This notebook follows a 90-residue helical minibinder modelled against a GFA family protein from Alphaproteobacteria; the target chain shown may be one domain of the full protein.

Target sequence: MIQASCHCGAVRMEIDQAPPQVTDCNCGLCHKLGVLWAYYQQPQVRMTGETVAYMQGDRTLTSHHCPTCGCTTHWQTLNPKSQRMAVNARLMPPELLAGMTVEKLDGAHDFEVLGHYAFGTLPTG

Starting binder sequence: GQPASAATERQRRQRQRFIAQILRLLARATSPELRALLLALLDYVQNRPLPFTRSDLHYIFDMIDRAQQEIAAEEAARRRRRRRRRRRRQ

Co-folded model of the target and the binder:
């Protein structure tokens, strides 16, 4: 059980389990948002608080943010046959992300995996 | 053209990776409804023109995620039935 929230606390999420990895997507929107995505099915994430939806041009999903502090909270599919969604993993406790495997995804082009790296690793002396 | 050839080969590999993934899921699926979904998805992936559009890819990812969830539920249900049978025999 993981707790996540936007900065101001108005949007809160209770999440069944830690993600096995997070995704760094390079598409235009994800790049500008600066998010790392943790993928879930919608019932695995219980949300409280209001969010504002933004629909991308291809109309396949909506991204959401807190109207008070602006934090990106999640995205979800618009496909009625699916419950696929993703949480902004940066809203999770920072210690959870330390050393987390990050999948670099080419969402700008063909959604192929470009590689992996470890989150938060700093050069050591 | 080397850039065009590389893009075309990447596109063909992507289709084959989806096909392999769907076939692995189909090998695990037991309900007729889930098997029908996976067969329809296999047909879709096999016949969709390349390159896959963003909408194509989102649809494929959505349906694969749904199938994975339903397979997990089927497998959990089978484990529960085995546990009940063991308890009745004791």
């Amino acid at each position: 059980m993981i707790q996540a929230s936007c900065h101001c606390g108005a949007v809160r999420m209770e999440i069944d389990q830690a993600p096995p990895q997070v995704t760094d997507c390079n598409c235009g929107l994800c790049h500008k948002l600066g998010v790392l995505w943790a993928y879930y099915q919608q019932p695995q994430v219980r949300m409280t608080g209001e969010t504002v939806a933004y629909m991308q041009g291809d109309r396949t999903l909506t991204s959401h943010h807190c109207p008070t502090c602006g934090c990106t909270t999640h995205w979800q599919t618009l496909n009625p046959k699916s419950q696929r969604m993703a949480v902004n993993a940066r809203l999770m406790p920072p210690e959870l992300l330390a050393g987390m495997t990050v999948e670099k995804l080419d969402g700008a082009h063909d959604f192929e995996v470009l590689g992996h790296y470890a989150f938060g690793t700093l050069p050591t002396g | 053209g080397q850039p065009a050839s590389a893009a075309t080969e990447r596109q063909r590999r992507q289709r084959q990776r989806f096909i392999a993934q769907i076939l692995r899921l189909l090998a695990r699926a037991t309900s007729p409804e889930l098997r029908a979904l996976l067969l329809a998805l296999l047909d879709y992936v096999q016949n969709r023109p390349l390159p896959f559009t963003r909408s194509d890819l989102h649809y494929i990812f959505d349906m694969i995620d749904r199938a994975q969830q339903e397979i997990a539920a089927e497998e959990a249900a089978r484990r529960r039935r085995r546990r009940r049978r063991r308890r009745r025999r004791q």

Everything here, shapes and outcomes alike, is computed: the structures are predictions and the scores judge their interfaces, with nothing measured at the bench.

The starting design meets the target through two helices. On helix 1, the binder's Arg10 forms salt bridges with target Asp106 and Asp110, Arg17 forms one with target Glu112, and Gln14 hydrogen-bonds to Glu112 and to the backbone of Asp110. Helix 3 supplies the rest. Its Arg54, Leu57, His58 and Phe61 all lie against target Phe111. Further along, Asp62 pairs with target Arg84 and hydrogen-bonds to Thr77 and Asn79, Met63 rests on Lys81, Asp65 on Arg84, and Gln69 on Gln41. This is the first working design.

## Trial 1: Ser55Gln + Met63Gln

The mutant carrying Ser55Gln + Met63Gln is far inferior by the score, and the working design stays. In that design, Ser55 makes only slight contact with target Asp58 and Thr60, while Met63 lies against Lys81. The mutant's placement is too uncertain for its new contacts to be read. One possible reason is that glutamine gives up the nonpolar surface methionine lays along Lys81, but the two mutations are not separated.

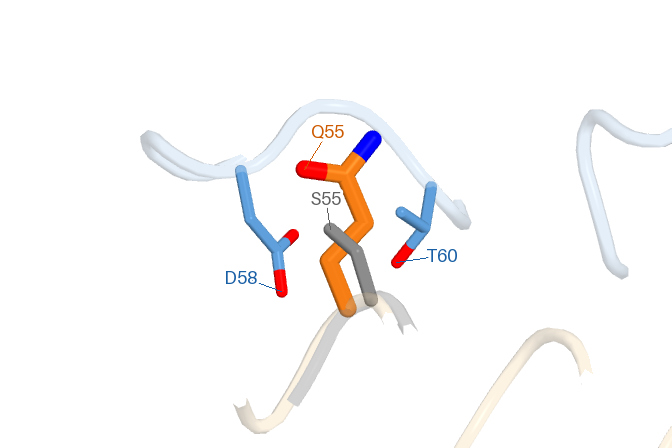
Ser55Gln near target residues Asp58 and Thr60, with the old side chain in gray, the new one in orange and the target's residues in blue. Dashes in these pictures mark polar contacts in a single prediction; a bond that most other predictions lack is treated as absent in the text.

## Trial 2: Arg17Gln + Ser55Ala

Arg17Gln + Ser55Ala gives a mutant that is far inferior by the score; the working design is unchanged. Arg17 starts in a salt bridge with target Glu112, and Ser55 again has only its light touch on Asp58 and Thr60. No dependable arrangement is predicted for the mutant. Glutamine carries no charge, so it cannot replace that salt bridge, which probably contributes to the loss.

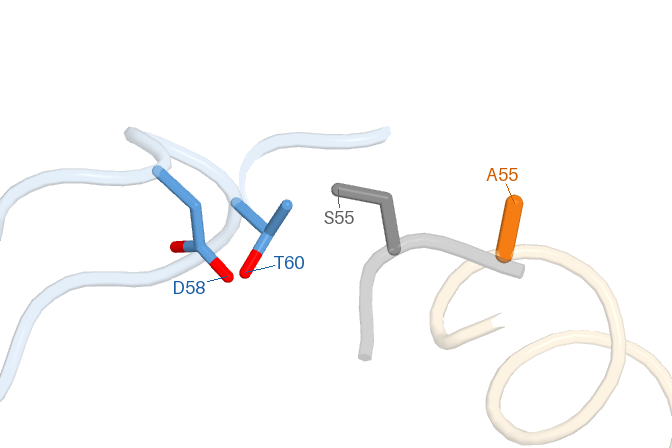
Ser55Ala beside target residues Asp58 and Thr60.

## Trial 3: Met63Glu + Asp65Leu

By the score, the mutant with Met63Glu + Asp65Leu is far inferior, so the working design remains. Before the change, Met63 sits on target Lys81 and Asp65 on target Arg84. Afterward the model is not confident enough to show what replaces either contact. Leucine removes a negative charge beside Arg84, a plausible cost. Glu63 might have been expected to suit Lys81, yet any such benefit does not rescue the pair.

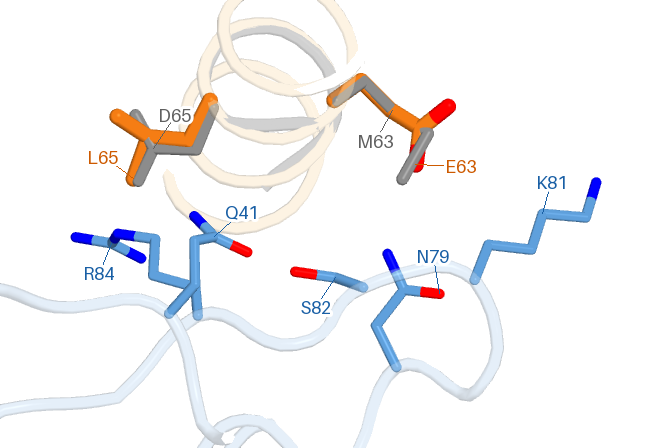
Asp65Leu and Met63Glu, laid onto the earlier design's pose, with target residues Gln41, Asn79, Lys81, Ser82 and Arg84.

## Trial 4: Arg10Lys + Leu57Glu

This mutant, Arg10Lys + Leu57Glu, is far inferior by the score and is not carried forward. Arg10 holds salt bridges with target Asp106 and Asp110; Leu57 lies on Asp110 and Phe111. The mutant cannot be placed with confidence. Lysine keeps the positive charge at 10, whereas glutamate puts a negative charge near Asp110 and takes nonpolar surface away from Phe111. That second mutation looks the harder to accommodate, though the pair cannot prove it.

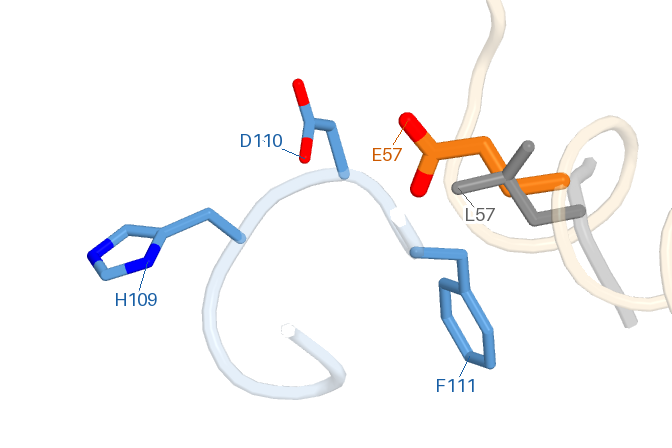
Leu57Glu facing target residues His109, Asp110 and Phe111.

## Trial 5: Arg10Lys + Tyr59Thr

With Arg10Lys + Tyr59Thr, the mutant is again far inferior by the score, leaving the working design in place. Arg10 has its salt bridges to target Asp106 and Asp110, while Tyr59 only grazes Asn79. The prediction settles on no reliable pose. Since lysine is also positively charged, loss of charge cannot be the explanation at position 10, and the contacts do not say which mutation matters more.

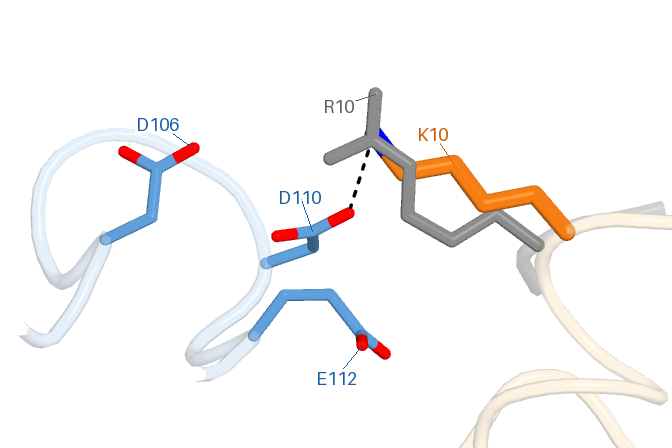
Arg10Lys near target residues Asp106, Asp110 and Glu112.

## Trial 6: Arg54Glu + Arg66Lys

Arg54Glu + Arg66Lys produces a mutant far inferior by the score, and the working design holds. Arg54's side chain hydrogen-bonds to the backbone of target Gly107 and lies against Phe111; Arg66 has a marginal contact with Lys81. None of the mutant's contacts can be trusted. Arg54Glu reverses a charge, while Arg66Lys preserves one, so the former is the likelier source of trouble, as an inference only.

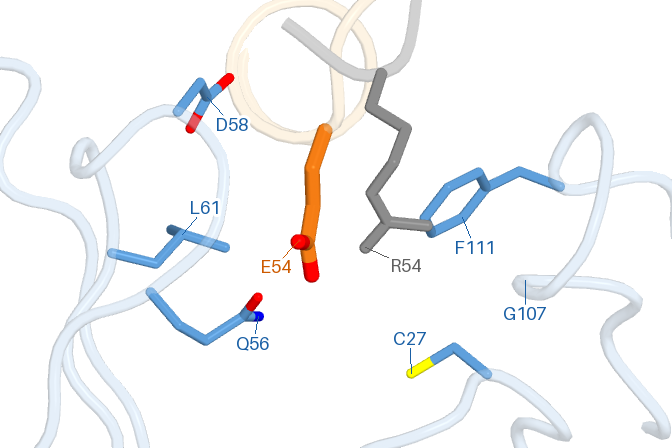
Arg54Glu with target residues Cys27, Gln56, Asp58, Leu61, Gly107 and Phe111.

## Trial 7: Arg54Pro + Asp65Glu

The Arg54Pro + Asp65Glu mutant is far inferior by the score; the working design goes on unaltered. At the outset Arg54 reaches the backbone of target Gly107 and the ring of Phe111, and Asp65 rests on Arg84. The model offers no firm placement after the change. Proline lacks arginine's charge and long side chain and generally fits poorly within a helix, which may explain much of this. Glu65 keeps its negative charge but is longer, and its share is unknown.

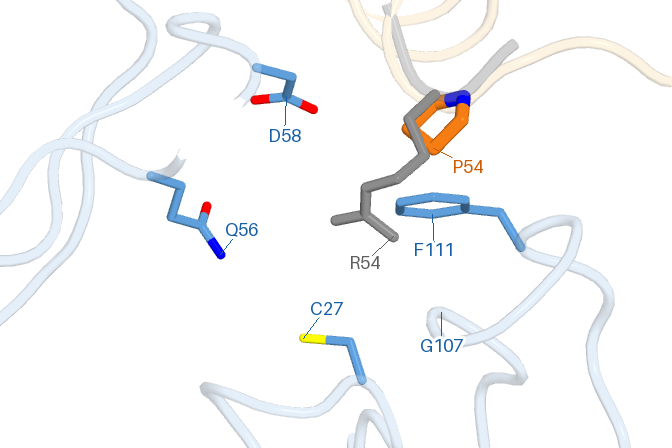
Arg54Pro, laid onto the earlier design's pose, with target residues Cys27, Gln56, Asp58, Gly107 and Phe111.

## Trial 8: Leu57Val + His58Tyr

Leu57Val + His58Tyr yields a mutant that is inferior by the score, so the working design stays. Here the pose is readable. Val57 keeps target Phe111 but loses Asp110, whereas Tyr58 keeps Thr60 and Phe111 and adds Leu61. Elsewhere, Gln14 loses its hydrogen bond to Glu112 and Asp62 loses those to Thr77 and Asn79, though Arg17 gains one to the backbone of Asp110. Valine's smaller nonpolar side chain probably covers less of the target, and tyrosine's extra contact does not compensate.

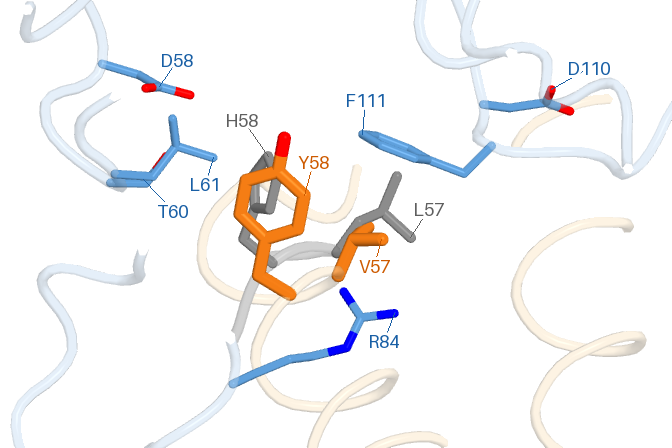
His58Tyr and Leu57Val with target residues Asp58, Thr60, Leu61, Arg84, Asp110 and Phe111.

## Trial 9: Arg10Gln + Met63Tyr

Arg10Gln + Met63Tyr makes the mutant far inferior by the score, and it is set aside. The working design has Arg10 bridging to target Asp106 and Asp110 and Met63 lying on Lys81. What follows the change cannot be read from so uncertain a model. Glutamine has no charge to offer the two aspartates, a likely weakness; the effect of Tyr63 is not isolated.

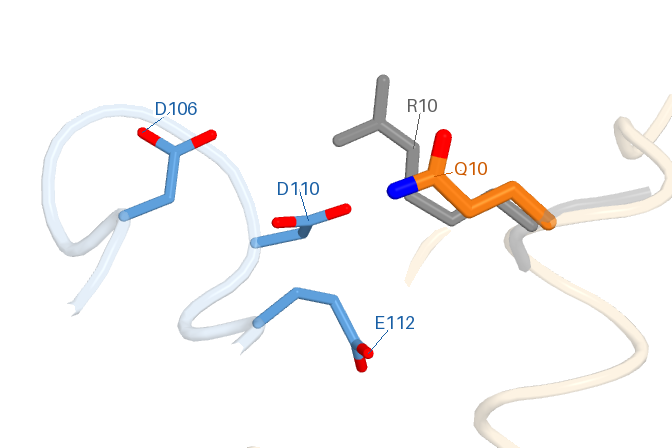
Arg10Gln, laid onto the earlier design's pose, with target residues Asp106, Asp110 and Glu112.

## Trial 10: Ala7Glu + Leu57Phe

The mutant with Ala7Glu + Leu57Phe is superior by the score and becomes the working design. Position 7 has no steady target contact before or after. Phe57 touches the same target residues as Leu57, Asp110 and Phe111. Gln14 loses both its hydrogen bonds and Arg54 its contact with Phe111, so the gain does not come from a longer contact list. A larger aromatic side chain beside Phe111 may be the reason, though Glu7 is not ruled out.

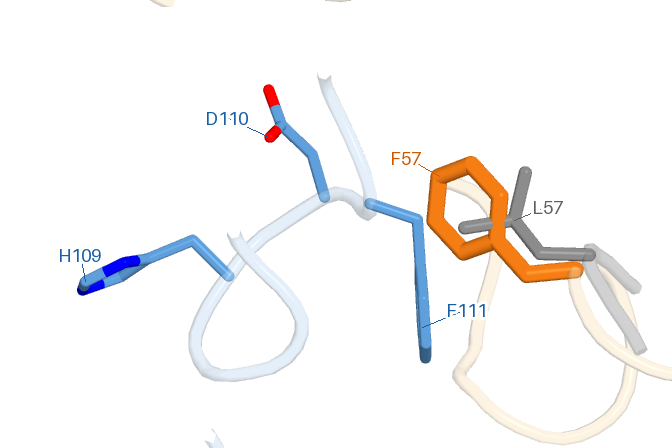
Leu57Phe with target residues His109, Asp110 and Phe111.

## Trial 11: Phe57Arg + Gln69Phe

Measured against the new working design, Phe57Arg + Gln69Phe is far inferior by the score, and the mutant is dropped. Phe57 lies on target Asp110 and Phe111; Gln69 lies on Gln41. No trustworthy pose emerges. Arginine could in principle suit Asp110's charge, but it gives up the aromatic ring next to Phe111, which may cost more. Phe69 also swaps a polar side chain for a nonpolar one beside polar Gln41.

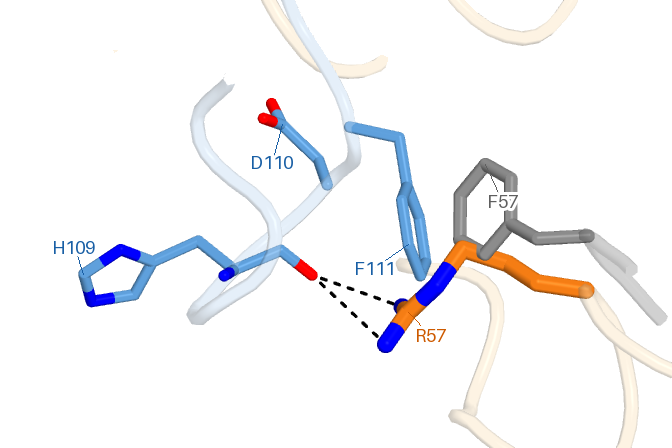
Phe57Arg with target residues His109, Asp110 and Phe111.

## Trial 12: Phe61Tyr + Asp62Gln

Phe61Tyr + Asp62Gln leaves the mutant far inferior by the score, so the working design stands. Phe61 rests on target Arg84 and Phe111. Asp62 is busier, with a salt bridge to Arg84, hydrogen bonds to Thr77 and Asn79, and contact with Ser82. The mutant's own interface is left unresolved. Uncharged glutamine cannot keep the salt bridge, a probable contributor, while tyrosine's added hydroxyl has an unknown effect.

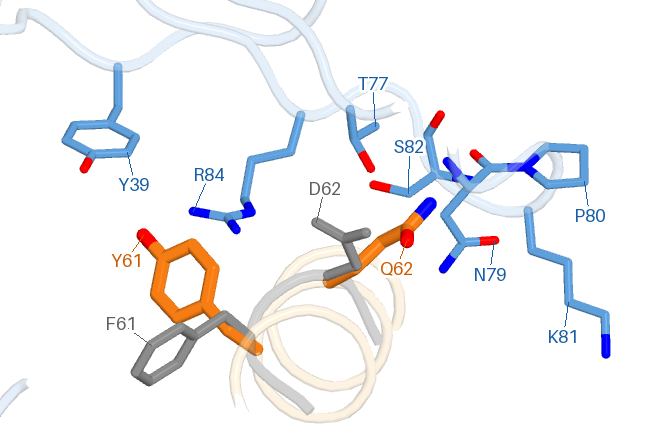
Asp62Gln and Phe61Tyr, laid onto the earlier design's pose, with target residues Tyr39, Thr77, Asn79, Pro80, Lys81, Ser82 and Arg84.

## Trial 13: Ser55Phe + Asp62Asn

The combination Ser55Phe + Asp62Asn is far inferior by the score; the working design continues. Ser55 is still a light contact at target Asp58 and Thr60, and Asp62 still pairs with Arg84. The model cannot place the mutant reliably. Asparagine is close to aspartate in size but uncharged, so losing the charge opposite Arg84 is a reasonable suspect. Phe55, much bulkier than serine, may also contribute.

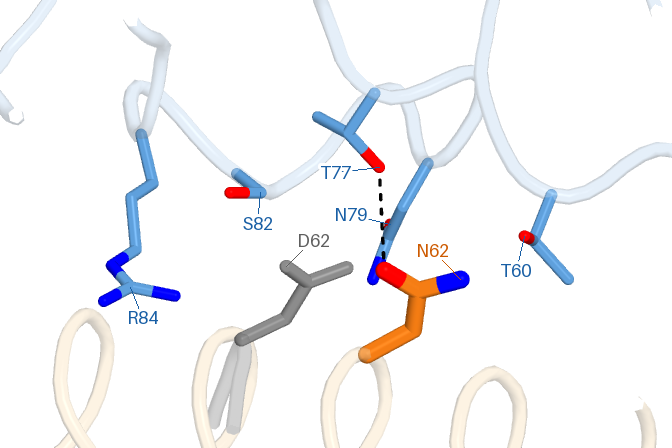
Asp62Asn with target residues Thr60, Thr77, Asn79, Ser82 and Arg84.

## Trial 14: Gln14Met + Arg54Gly

Gln14Met + Arg54Gly results in a mutant far inferior by the score, with the working design kept. In that design Gln14 has only a faint contact with target Asp110, but Arg54 forms a salt bridge with Asp58 and hydrogen-bonds to the backbone of Gly107. The mutant has no pose worth interpreting. Glycine has no side chain to make either Arg54 contact, which probably matters, though Met14 changes at the same time.

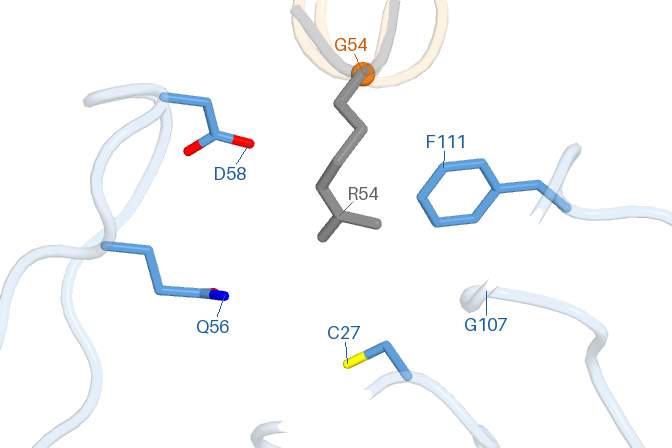
Arg54Gly, laid onto the earlier design's pose, with target residues Cys27, Gln56, Asp58, Gly107 and Phe111.

## Trial 15: Gln14Arg + His58Ile

Gln14Arg + His58Ile is superior by the score, and this mutant is the new working design. Arg14 forms a salt bridge with target Glu112 and hydrogen-bonds to the backbone of Asp110 and Phe111, where Gln14 had little. Ile58 keeps Thr60 but gives up Phe111. Arg54 exchanges its Gly107 hydrogen bond for ones to Gln56 and Thr60. A positive charge facing this acidic patch plausibly drives the gain, but Ile58's share remains open.

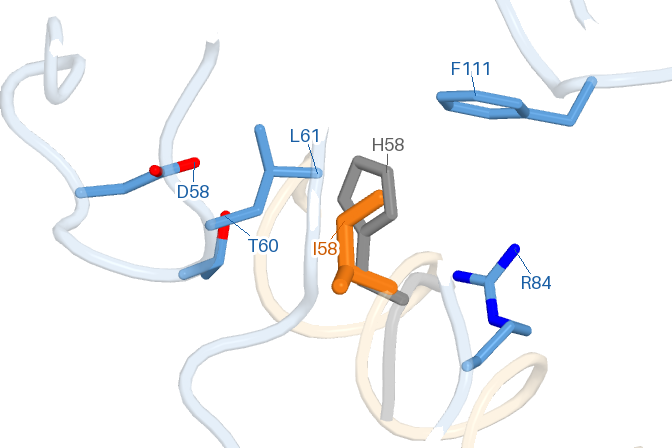
His58Ile with target residues Asp58, Thr60, Leu61, Arg84 and Phe111.

## Trial 16: Ser31Thr + Ala40Glu

The mutant with Ser31Thr + Ala40Glu is about level by the score, and the working design is retained. Position 31 has no steady target contact in either version. Glu40 gains just a slight touch on target Lys81. Ile58 picks up Phe111, while Arg14 no longer lies against Asp110. Both mutations sit at the margin of the interface, which may be why so little changes.

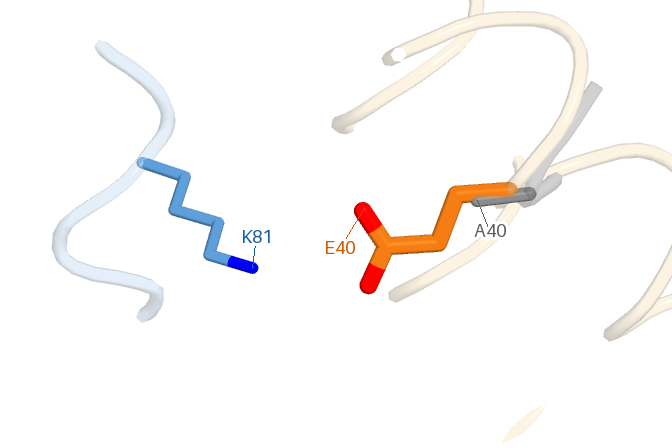
Ala40Glu near target residue Lys81.

## Trial 17: Arg17His + Asp65Ser

Arg17His + Asp65Ser is inferior by the score, so the mutant is not kept. His17 has no steady contact where Arg17 bridges to target Glu112, and Arg14 loses its own salt bridge to that residue. Ser65 retains both of Asp65's contacts, a hydrogen bond to Gln41 and packing against Arg84, but not its charge. New contacts by Arg54 and Ile58 with Phe111, and by Phe61 with Arg84, do not make up the difference. The weakened pairing with Glu112 is the clearest likely cause.

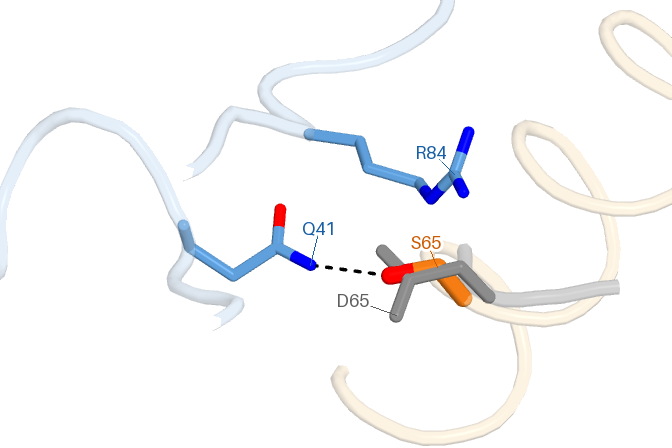
Asp65Ser with target residues Gln41 and Arg84.

## Trial 18: Arg14Ala + Arg54Ala

Arg14Ala + Arg54Ala is far inferior by the score, and the working design is left as it was. Arg14 bridges to target Glu112 and hydrogen-bonds to the backbone of Asp110 and Phe111; Arg54 bridges to Asp58 and hydrogen-bonds to Gln56 and Thr60. The mutant has no confidently predicted pose. Alanine can supply neither charge nor side-chain hydrogen bonds, so losing both arginines plausibly removes two anchors, without showing which counts more.

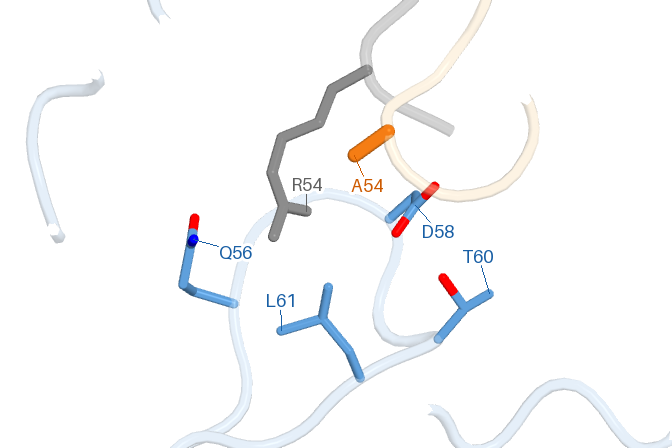
Arg54Ala with target residues Gln56, Asp58, Thr60 and Leu61.

## The final design

The best design overall is the one from Trial 15. It carries Ala7Glu + Gln14Arg + Leu57Phe + His58Ile relative to the start, is far superior to it by the score, and has a confidently predicted interface.

Final binder sequence: GQPASAETERQRRRRQRFIAQILRLLARATSPELRALLLALLDYVQNRPLPFTRSDFIYIFDMIDRAQQEIAAEEAARRRRRRRRRRRRQ

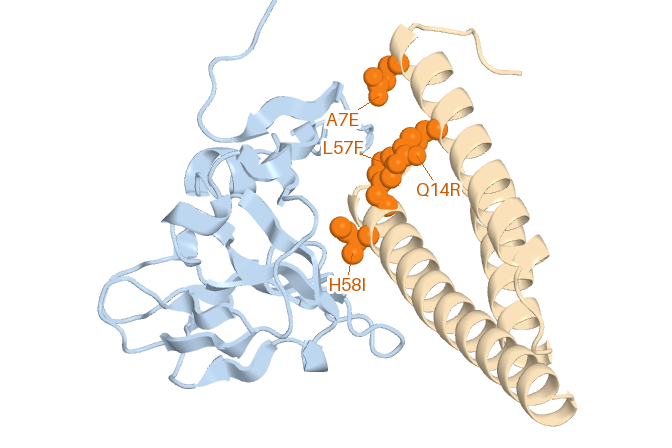
The whole final complex, with the target in pale blue, the binder in pale orange and the side chains that differ from the start as orange spheres.

## What this target wants from a binder

The predictions favor positive charge on helix 1, facing the target's Asp106, Asp110 and Glu112. Arginine at 10, 14 and 17 fills that role in the final design. Neutral replacements at 10 and 17 accompany losses, and so does lysine at 10, so charge alone may not be enough there.

On helix 3, they favor a large nonpolar side chain at 57, beside target Phe111: phenylalanine appears in a superior mutant, while valine, glutamate and arginine all appear in inferior ones. Arginine suits 54, near target Asp58; glutamate, proline, glycine and alanine all fail there in company. Aspartate suits 62, opposite target Arg84, and neither of its uncharged relatives, asparagine or glutamine, is tolerated in the pairs tested. Aspartate at 65 and methionine at 63 are also best left alone, as is the small Ser55, although its own contacts do not explain why. Isoleucine at 58 is acceptable alongside Arg14.

What to avoid, on these predictions, is removing positive charge from helix 1, placing charge at 57, or neutralizing Asp62. Because every mutant combines two mutations, these remain preferences for whole combinations more than proven effects of single residues.